Side-chain requirements of a minibinder against a viral VRR-NUC domain protein

A site made of an exposed strand and neighbouring helices poses two chemical problems at once. The backbone amides and carbonyls of the strand need hydrogen-bond partners, while the helices present nonpolar side chains among charged ones that are costly to remove from water. The target here, a VRR-NUC domain-containing protein from a viral metagenome, offered such a site to a 64-residue minibinder. All structures and changes in binding were computed by a predictive model, not measured in the laboratory.

The target sequence was: MIVKLKISEADWQQTVIELAKLSGWSVAHFRSVRVQRKDGSVYYQTPVQADGSGFVDLILAKEGHSVVFAELKVGRNKPSPEQKAWLELLASCPNSQVFLWYPEDFEDVKWILLGGQNNETGGINHGR

The starting binder sequence was: EEVEINASMHVIEVDRDKGVITLRFTISDENGEVEKEVTIPINERSSSFSAVLSLFLFSLLSLQ

Structure prediction before any mutation:
Amino acid sequence: MIVKLKISEADWQQTVIELAKLSGWSVAHFRSVRVQRKDGSVYYQTPVQADGSGFVDLILAKEGHSVVFAELKVGRNKPSPEQKAWLELLASCPNSQVFLWYPEDFEDVKWILLGGQNNETGGINHGR
Amino acid sequence: EEVEINASMHVIEVDRDKGVITLRFTISDENGEVEKEVTIPINERSSSFSAVLSLFLFSLLSLQ
């Protein structure tokens, strides 16, 4: 018998949001909404206008820190082409930090959100 | 055969004065739900999502 742990993307998003808020970050969460087509099929979209398709799940901000953009995935799920395009564009911006986080990355998430405050030692450095 | 167990983790508290984080793990299947709270250090990499969850799963399996 093989036991498979299933962690939903929604639950992983909630975990990161909880950690961020308890660590003093302001968090904006861009939730997808379910849309049912006329033929009964379902798709999901993020209700962000203009170039909103594929925008990141979270924006995290804290005074004195670089802004963080994060896409959250679980299991073997990967970003869609639209999501990948946004991640790459944001990563090209000089004053942002861009992450793709899976539950296995929790220790890195912890260090990013809690470590390195006020240039203290011991935290994870991401170059700038 | 593969058996799926739902898991989630809530962050309950971040205590910078004590240097710890309190997590609540929930594991559920067709038979029920079990929760456990654990406290891990902020400044150590000795705790991981997988390691803590494995210990919790071990406790759950020993209880039936």

The binder's first strand paired with the backbone of target I2, K4 and K6, then ran along the helix bearing target T15, E18, L19 and L22. Its second strand and a later loop met the target between F106 and L114, and its helix rested against target L5, I7 and P103. Each step was compared with the baseline, the best design up to that point, and edits were carried forward only if predicted binding improved.

When E2Y, E4A, A7L and I12Q were introduced in the first step, predicted binding held steady. Binder Y2 exchanged a salt bridge with target K4 for packing against target I2 and K4, and binder A4 lay against target K6. Binder L7 kept its backbone hydrogen bond to that lysine, while position 12 remained peripheral. The salt bridge thus appeared replaceable.

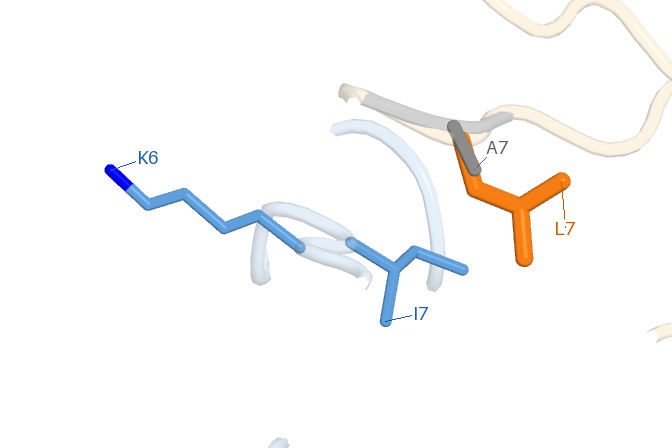
A7L is shown beside target K6 and I7, with the old side chain gray, the new one orange and target residues blue. These views use one predicted model apiece and draw its polar contacts as dashes; the discussion ignores those that don't recur across predictions.

With I5V, M9A, L53Y and L57R in place, the binder was expected to bind about equally well. Its first strand kept the backbone hydrogen bonds at positions 5 and 9, although A9 no longer packed against target T15 and F106. In the binder helix, R57 lost contact with target L5, whereas Y53 covered both target V3 and L5. New packing there and at binder A7 and V11 may have offset the losses.

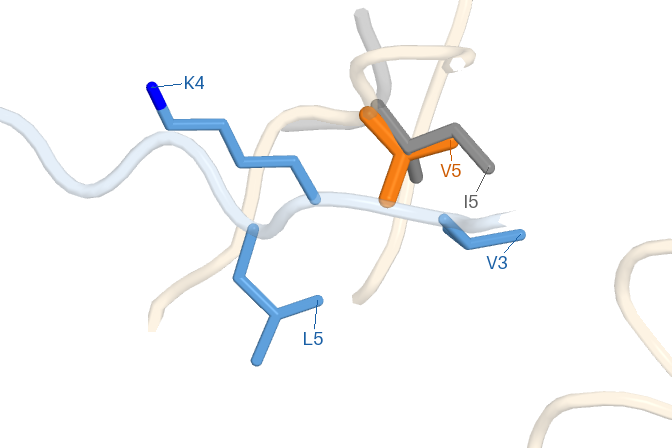
I5V is shown with target V3, K4 and L5.

According to the structural model, E2D, I5A, R16M and F49I together left binding essentially unaffected. The binder gave up its salt bridge to target K4, the packing of position 5 on target V3, and a hydrogen bond to the backbone of target S23. Binder I49 met target F106 in place of I7 and P103. Strand pairing, which uses main-chain atoms, survived at binder A5 and perhaps explained the tolerance.

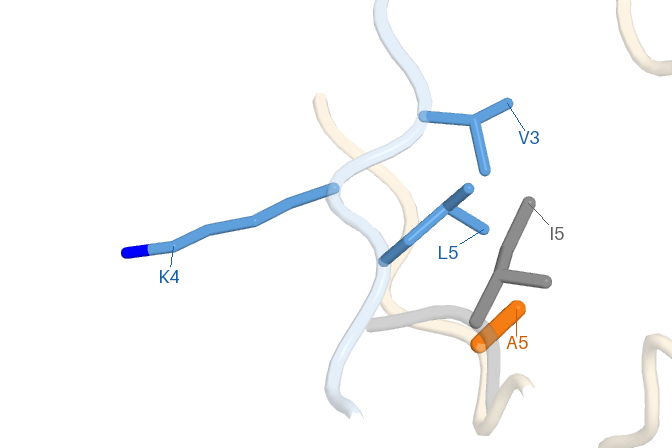
I5A is shown with target V3, K4 and L5.

The variant carrying V14D, L23M, S47R and L57R, modelled with the target, was seemingly a far weaker binder. It could not be placed reliably, so its contacts were unknown. In the baseline, binder V14 lay against target L22 and L114, and binder L23 against target F106. Burying an aspartate between two leucines was a plausible cause, particularly as L57R had been tolerated earlier, but the step isolated no single edit.

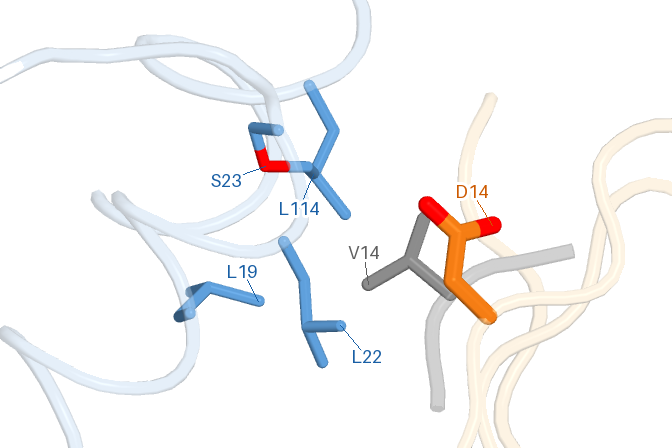
V14D is shown with target L19, L22, S23 and L114.

When V52M was modelled, the stability of the complex was little changed. This binder helix position had made no consistent contact, and the longer methionine reached target F106. Binder F49 and L53 also gained packing on target W12 and I7, respectively. The added nonpolar contact brought no evident benefit, and the starting design remained the baseline.

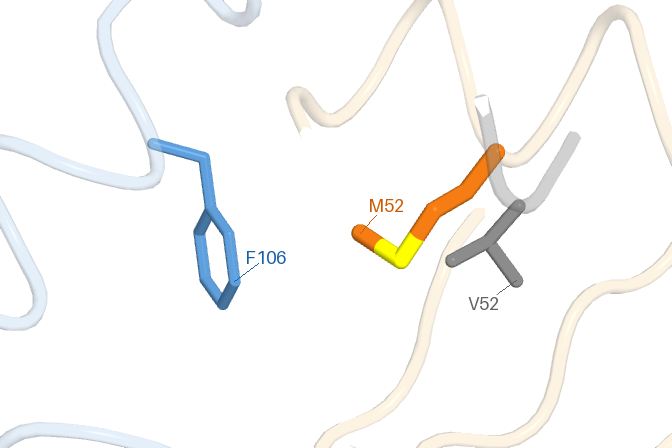
V52M is shown with target F106.

When A51S was introduced into the baseline, computed binding stayed level. Neither residue at this position in the binder helix engaged the target consistently, so the added hydroxyl presumably had no partner to gain there. Binder A7 picked up packing on target L5 without apparent consequence.

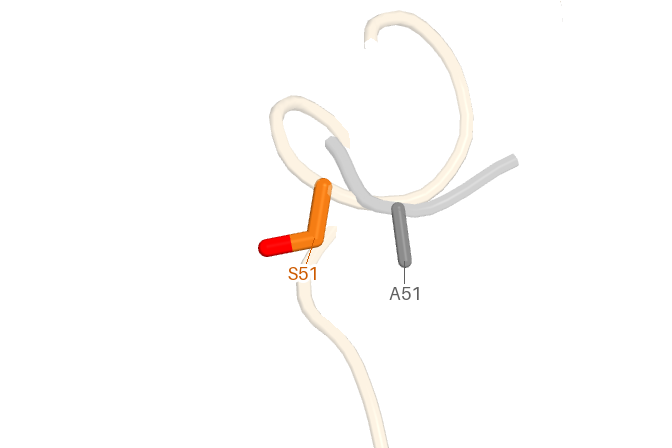
A51S is shown with no target residue near enough to be drawn.

Once E2K, M9E, V14I and R16M were made, the binder was predicted to bind far worse. No trustworthy arrangement of the complex emerged. Judging from the baseline, binder K2 would have faced the like charge of target K4, and binder E9 would have put a carboxylate where methionine had packed on target T15 and F106. Earlier steps had tolerated losing these side-chain contacts, which cast suspicion on the new charges, although the extra bulk at position 14 could also have mattered.

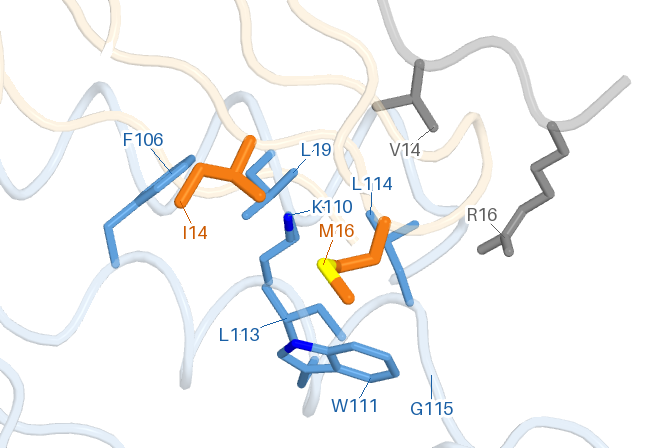
V14I and R16M are overlaid on the earlier design's pose, with target L19, F106, K110, W111, L113, L114 and G115.

The model indicated that S47A made no appreciable difference to binding. Serine and alanine in this binder loop both only grazed target E107, suggesting that the hydroxyl contributed little to the interface.

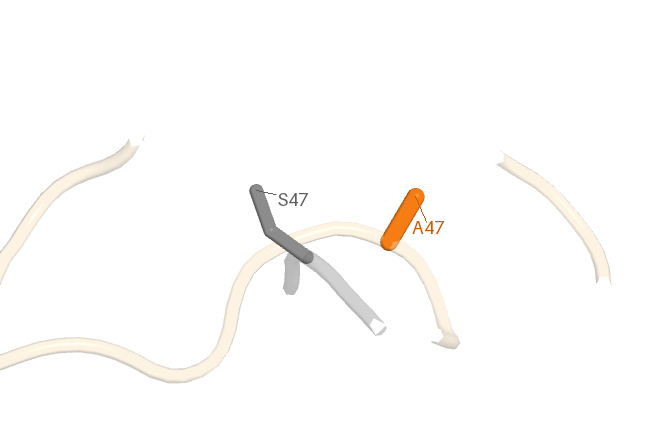
S47A is shown with the old binder overlaid on the new pose and no target residue near enough to be drawn.

Modelled in complex, the variant with V11K, R16Y, I42E and R45Y appeared to be a much weaker binder. Its position on the target was left uncertain. Binder V11 had packed on target E18, L19 and L22, and binder I42 on target L114, so two nonpolar contacts received charged residues at once. R45Y also removed the charge that had paired with target D108. Any of these changes could have contributed.

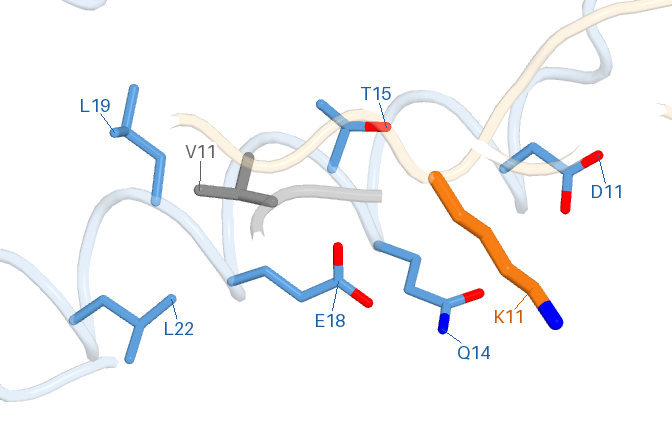
V11K is overlaid on the earlier design's pose, with target D11, Q14, T15, E18, L19 and L22.

When S48K was modelled, the complex was about as stable as before. The serine in the binder helix had lain at the fringe of target E107, and lysine formed no lasting contact despite its complementary charge. A flexible, exposed lysine may have been just as well served by water.

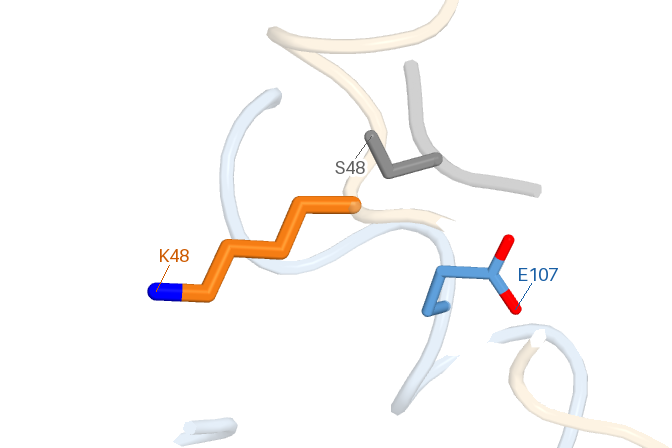
S48K is shown with target E107.

When V11Y alone was introduced into the baseline, predicted binding declined sharply. The model found no dependable placement for the binder. Valine had fitted against target E18, L19 and L22 while its backbone hydrogen-bonded to target E18. A tyrosine ring was probably too large for that space and may have pushed the strand away from the helix. Here the loss could be assigned to position 11 itself.

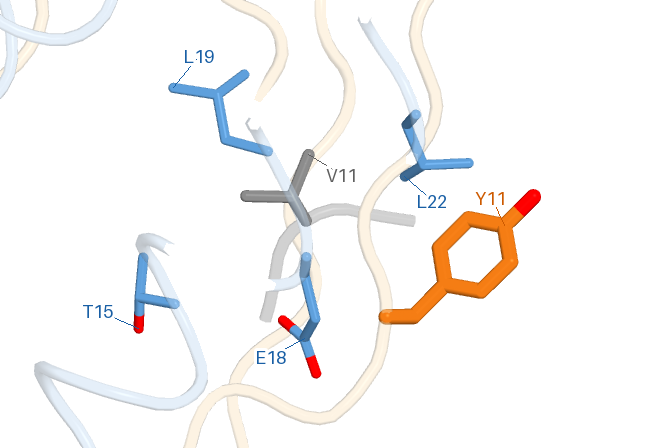
V11Y is overlaid on the earlier design's pose, with target T15, E18, L19 and L22.

With E2L, V3I, R16K and S48P made together, the binder was expected to bind better. Binder L2 packed on target I2 in place of the salt bridge to target K4, and binder I3 preserved both the strand pairing and the contact with target M1. Binder K16 lost the arginine's contacts with target S23 and L114 and stayed near the like charge of target K62. Binder P48 set its ring against target F106, while binder S46 gained a hydrogen bond to target E107. Proline often suits the beginning of a helix and may have steadied this region, but the contributions could not be separated. All four edits entered the new baseline.

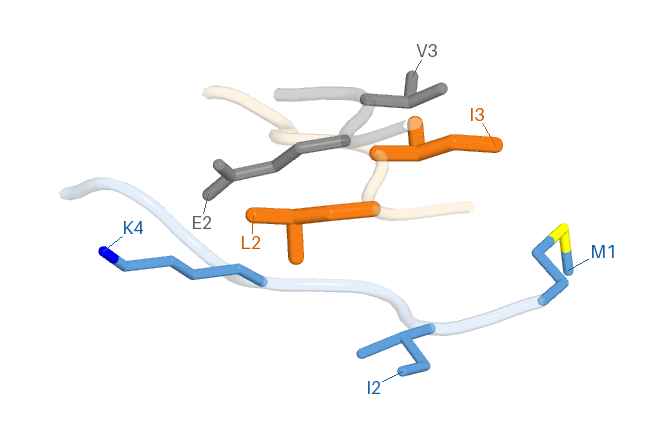
V3I and E2L are shown with target M1, I2 and K4.

According to the model, A7G left binding at the level of this new baseline. Glycine kept the backbone hydrogen bond to target K6, as leucine had, suggesting that the main chain mattered most here. Elsewhere, a hydrogen bond from binder S46 to target E107 was lost, while the binder gained packing on target W111 and E107 and a hydrogen bond to the backbone of target V3.

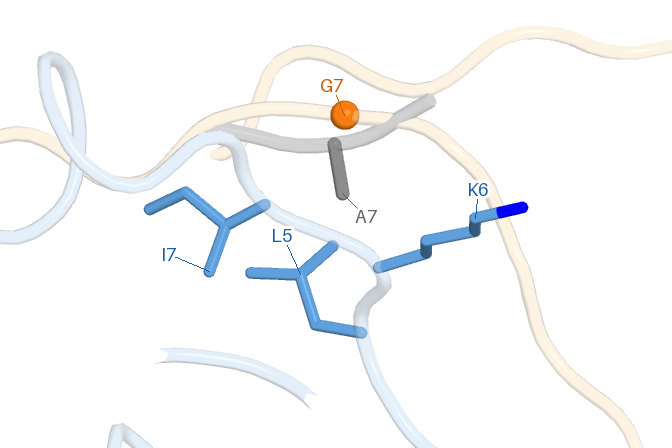
A7G is shown with target L5, K6 and I7.

The M9Y variant, modelled with the target, was seemingly a weaker binder. Tyrosine retained the methionine's contacts with target T15 and F106 and added target I7 and W12, so the contacts alone did not explain the decline. A rigid ring with a polar tip may have fitted less comfortably than flexible methionine or the small alanine tolerated earlier. Methionine was retained.

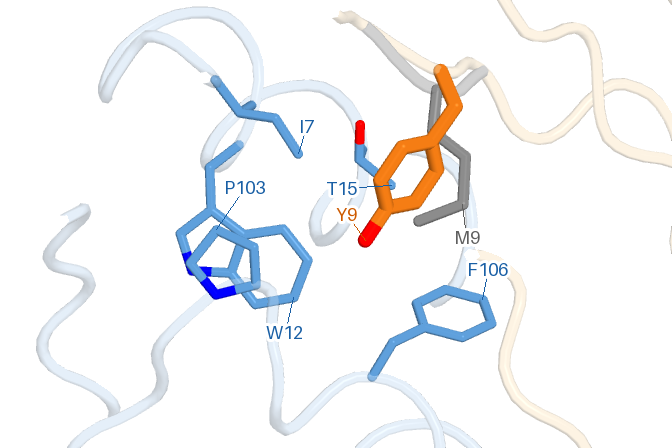
M9Y is shown with target I7, W12, T15, P103 and F106.

When E1K, A7D, V14L and I40L were modelled, the complex was strongly destabilized. Binder K1 and D7 maintained the strand pairing, although the aspartate now lay against nonpolar target L5. Binder L14 touched target L114 but no longer L22, and position 40 lost its marginal contacts. Binder I21 also came away from target K110 and L114, and binder P41 lost its backbone hydrogen bond to target K110. This suggested a loosened hold on the target helices, without establishing which edit was responsible.

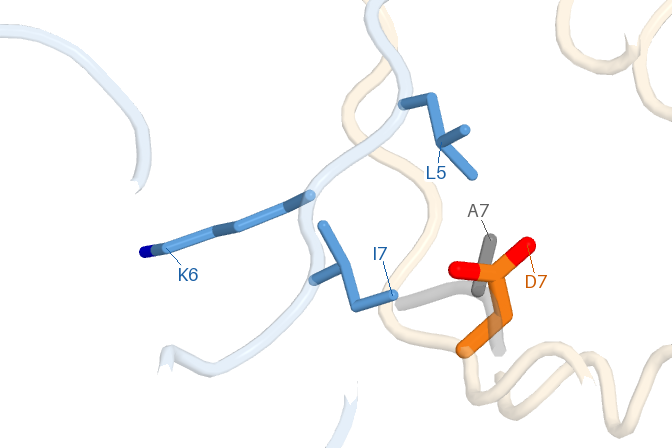
A7D is shown with target L5, K6 and I7.

When S46Q was introduced, predicted binding held steady. The serine in this binder loop had hydrogen-bonded to target E107 through both backbone and side chain, whereas glutamine only brushed it. The contacts of binder I21 with target L114 and binder P41 with target K110 also lapsed, so those two losses were unlikely to explain the preceding result by themselves.

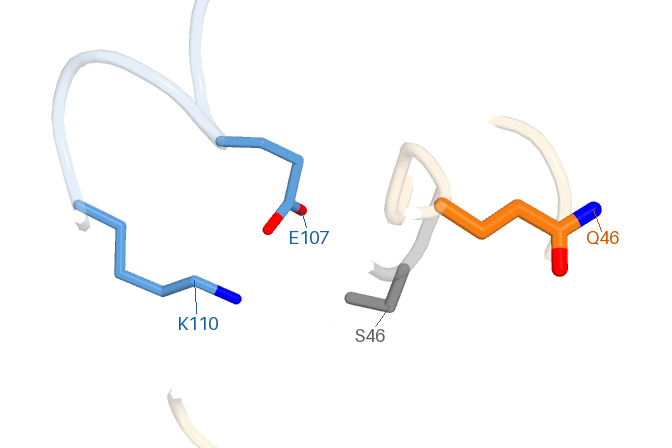
S46Q is shown with target E107 and K110.

Given V11T, K16Y, V52P and F56L, the binder was predicted to bind much worse. Its placement was too uncertain to read new contacts. Threonine resembles valine in shape but would have brought a hydroxyl toward target L19 and L22. Proline could have disrupted the binder helix at position 52, which in this baseline packed on target L5, and F56L removed a ring that had rested on target V3. Damage to the interface and to the fold were both plausible.

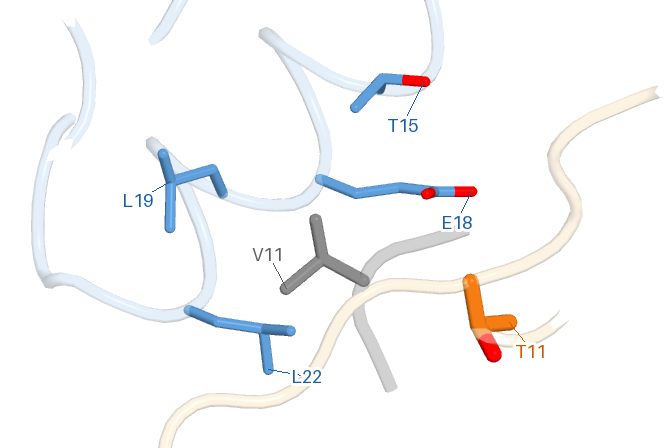
V11T is overlaid on the earlier design's pose, with target T15, E18, L19 and L22.

According to the structural model, I5F increased binding to the target. Like isoleucine, phenylalanine packed on target V3 and kept the backbone hydrogen bonds to target K4 and K6. The one gain elsewhere was packing between binder I40 and target F106. The broad ring may have covered target V3 more effectively than isoleucine, valine or alanine could, although the unchanged local partners left the reason uncertain. The edit was carried forward.

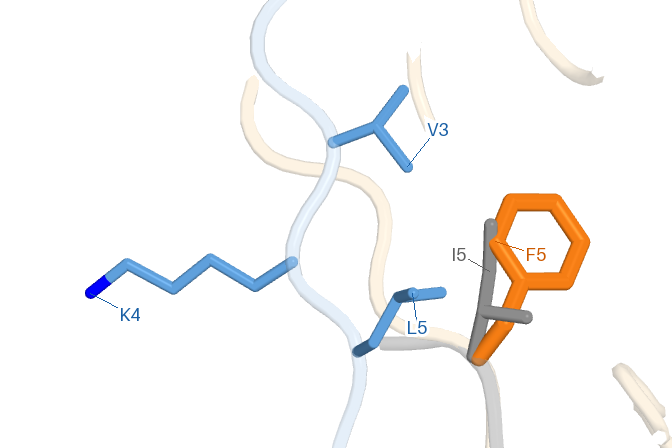
I5F is shown with target V3, K4 and L5.

The best design overall combined E2L, V3I, I5F, R16K and S48P. It had a confidently modelled interface and was predicted to bind better than the starting design.

Its sequence was: ELIEFNASMHVIEVDKDKGVITLRFTISDENGEVEKEVTIPINERSSPFSAVLSLFLFSLLSLQ

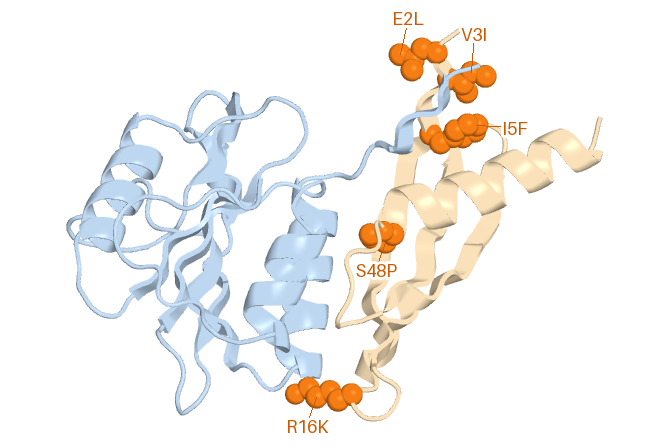
The whole final complex is shown with the target pale blue, the binder pale orange and the side chains that differ from the start as orange spheres.

Taken together, the predictions favored a binder whose positions 1, 3, 5 and 7 paired with the backbone of target I2, K4 and K6. Side chains along this stretch were fairly permissive, but phenylalanine at binder position 5, over target V3, was the one edit that helped in isolation. Leucine at 2, isoleucine at 3, lysine at 16 and proline at 48 were favored only as a group.

Against the target helices, the predictions favored nonpolar side chains of modest size. These were a flexible methionine at binder position 9 against target T15 and F106, a compact valine at 11 against target E18, L19 and L22, and probably another valine at 14 between target L22 and L114. Binder I21, L23, I40, I42, F49 and L53 supplied much of the surrounding packing, though none was varied alone.

The predictions argued against tyrosine at binder positions 9 and 11. Less directly, because the edits came in combination, they argued against charge at 9, polarity at 11, charge or added bulk at 14, and proline inside the binder helix. Peripheral salt bridges and hydrogen bonds could often be given up at little predicted cost, provided that the strand pairing and the close nonpolar fit against the helices were preserved.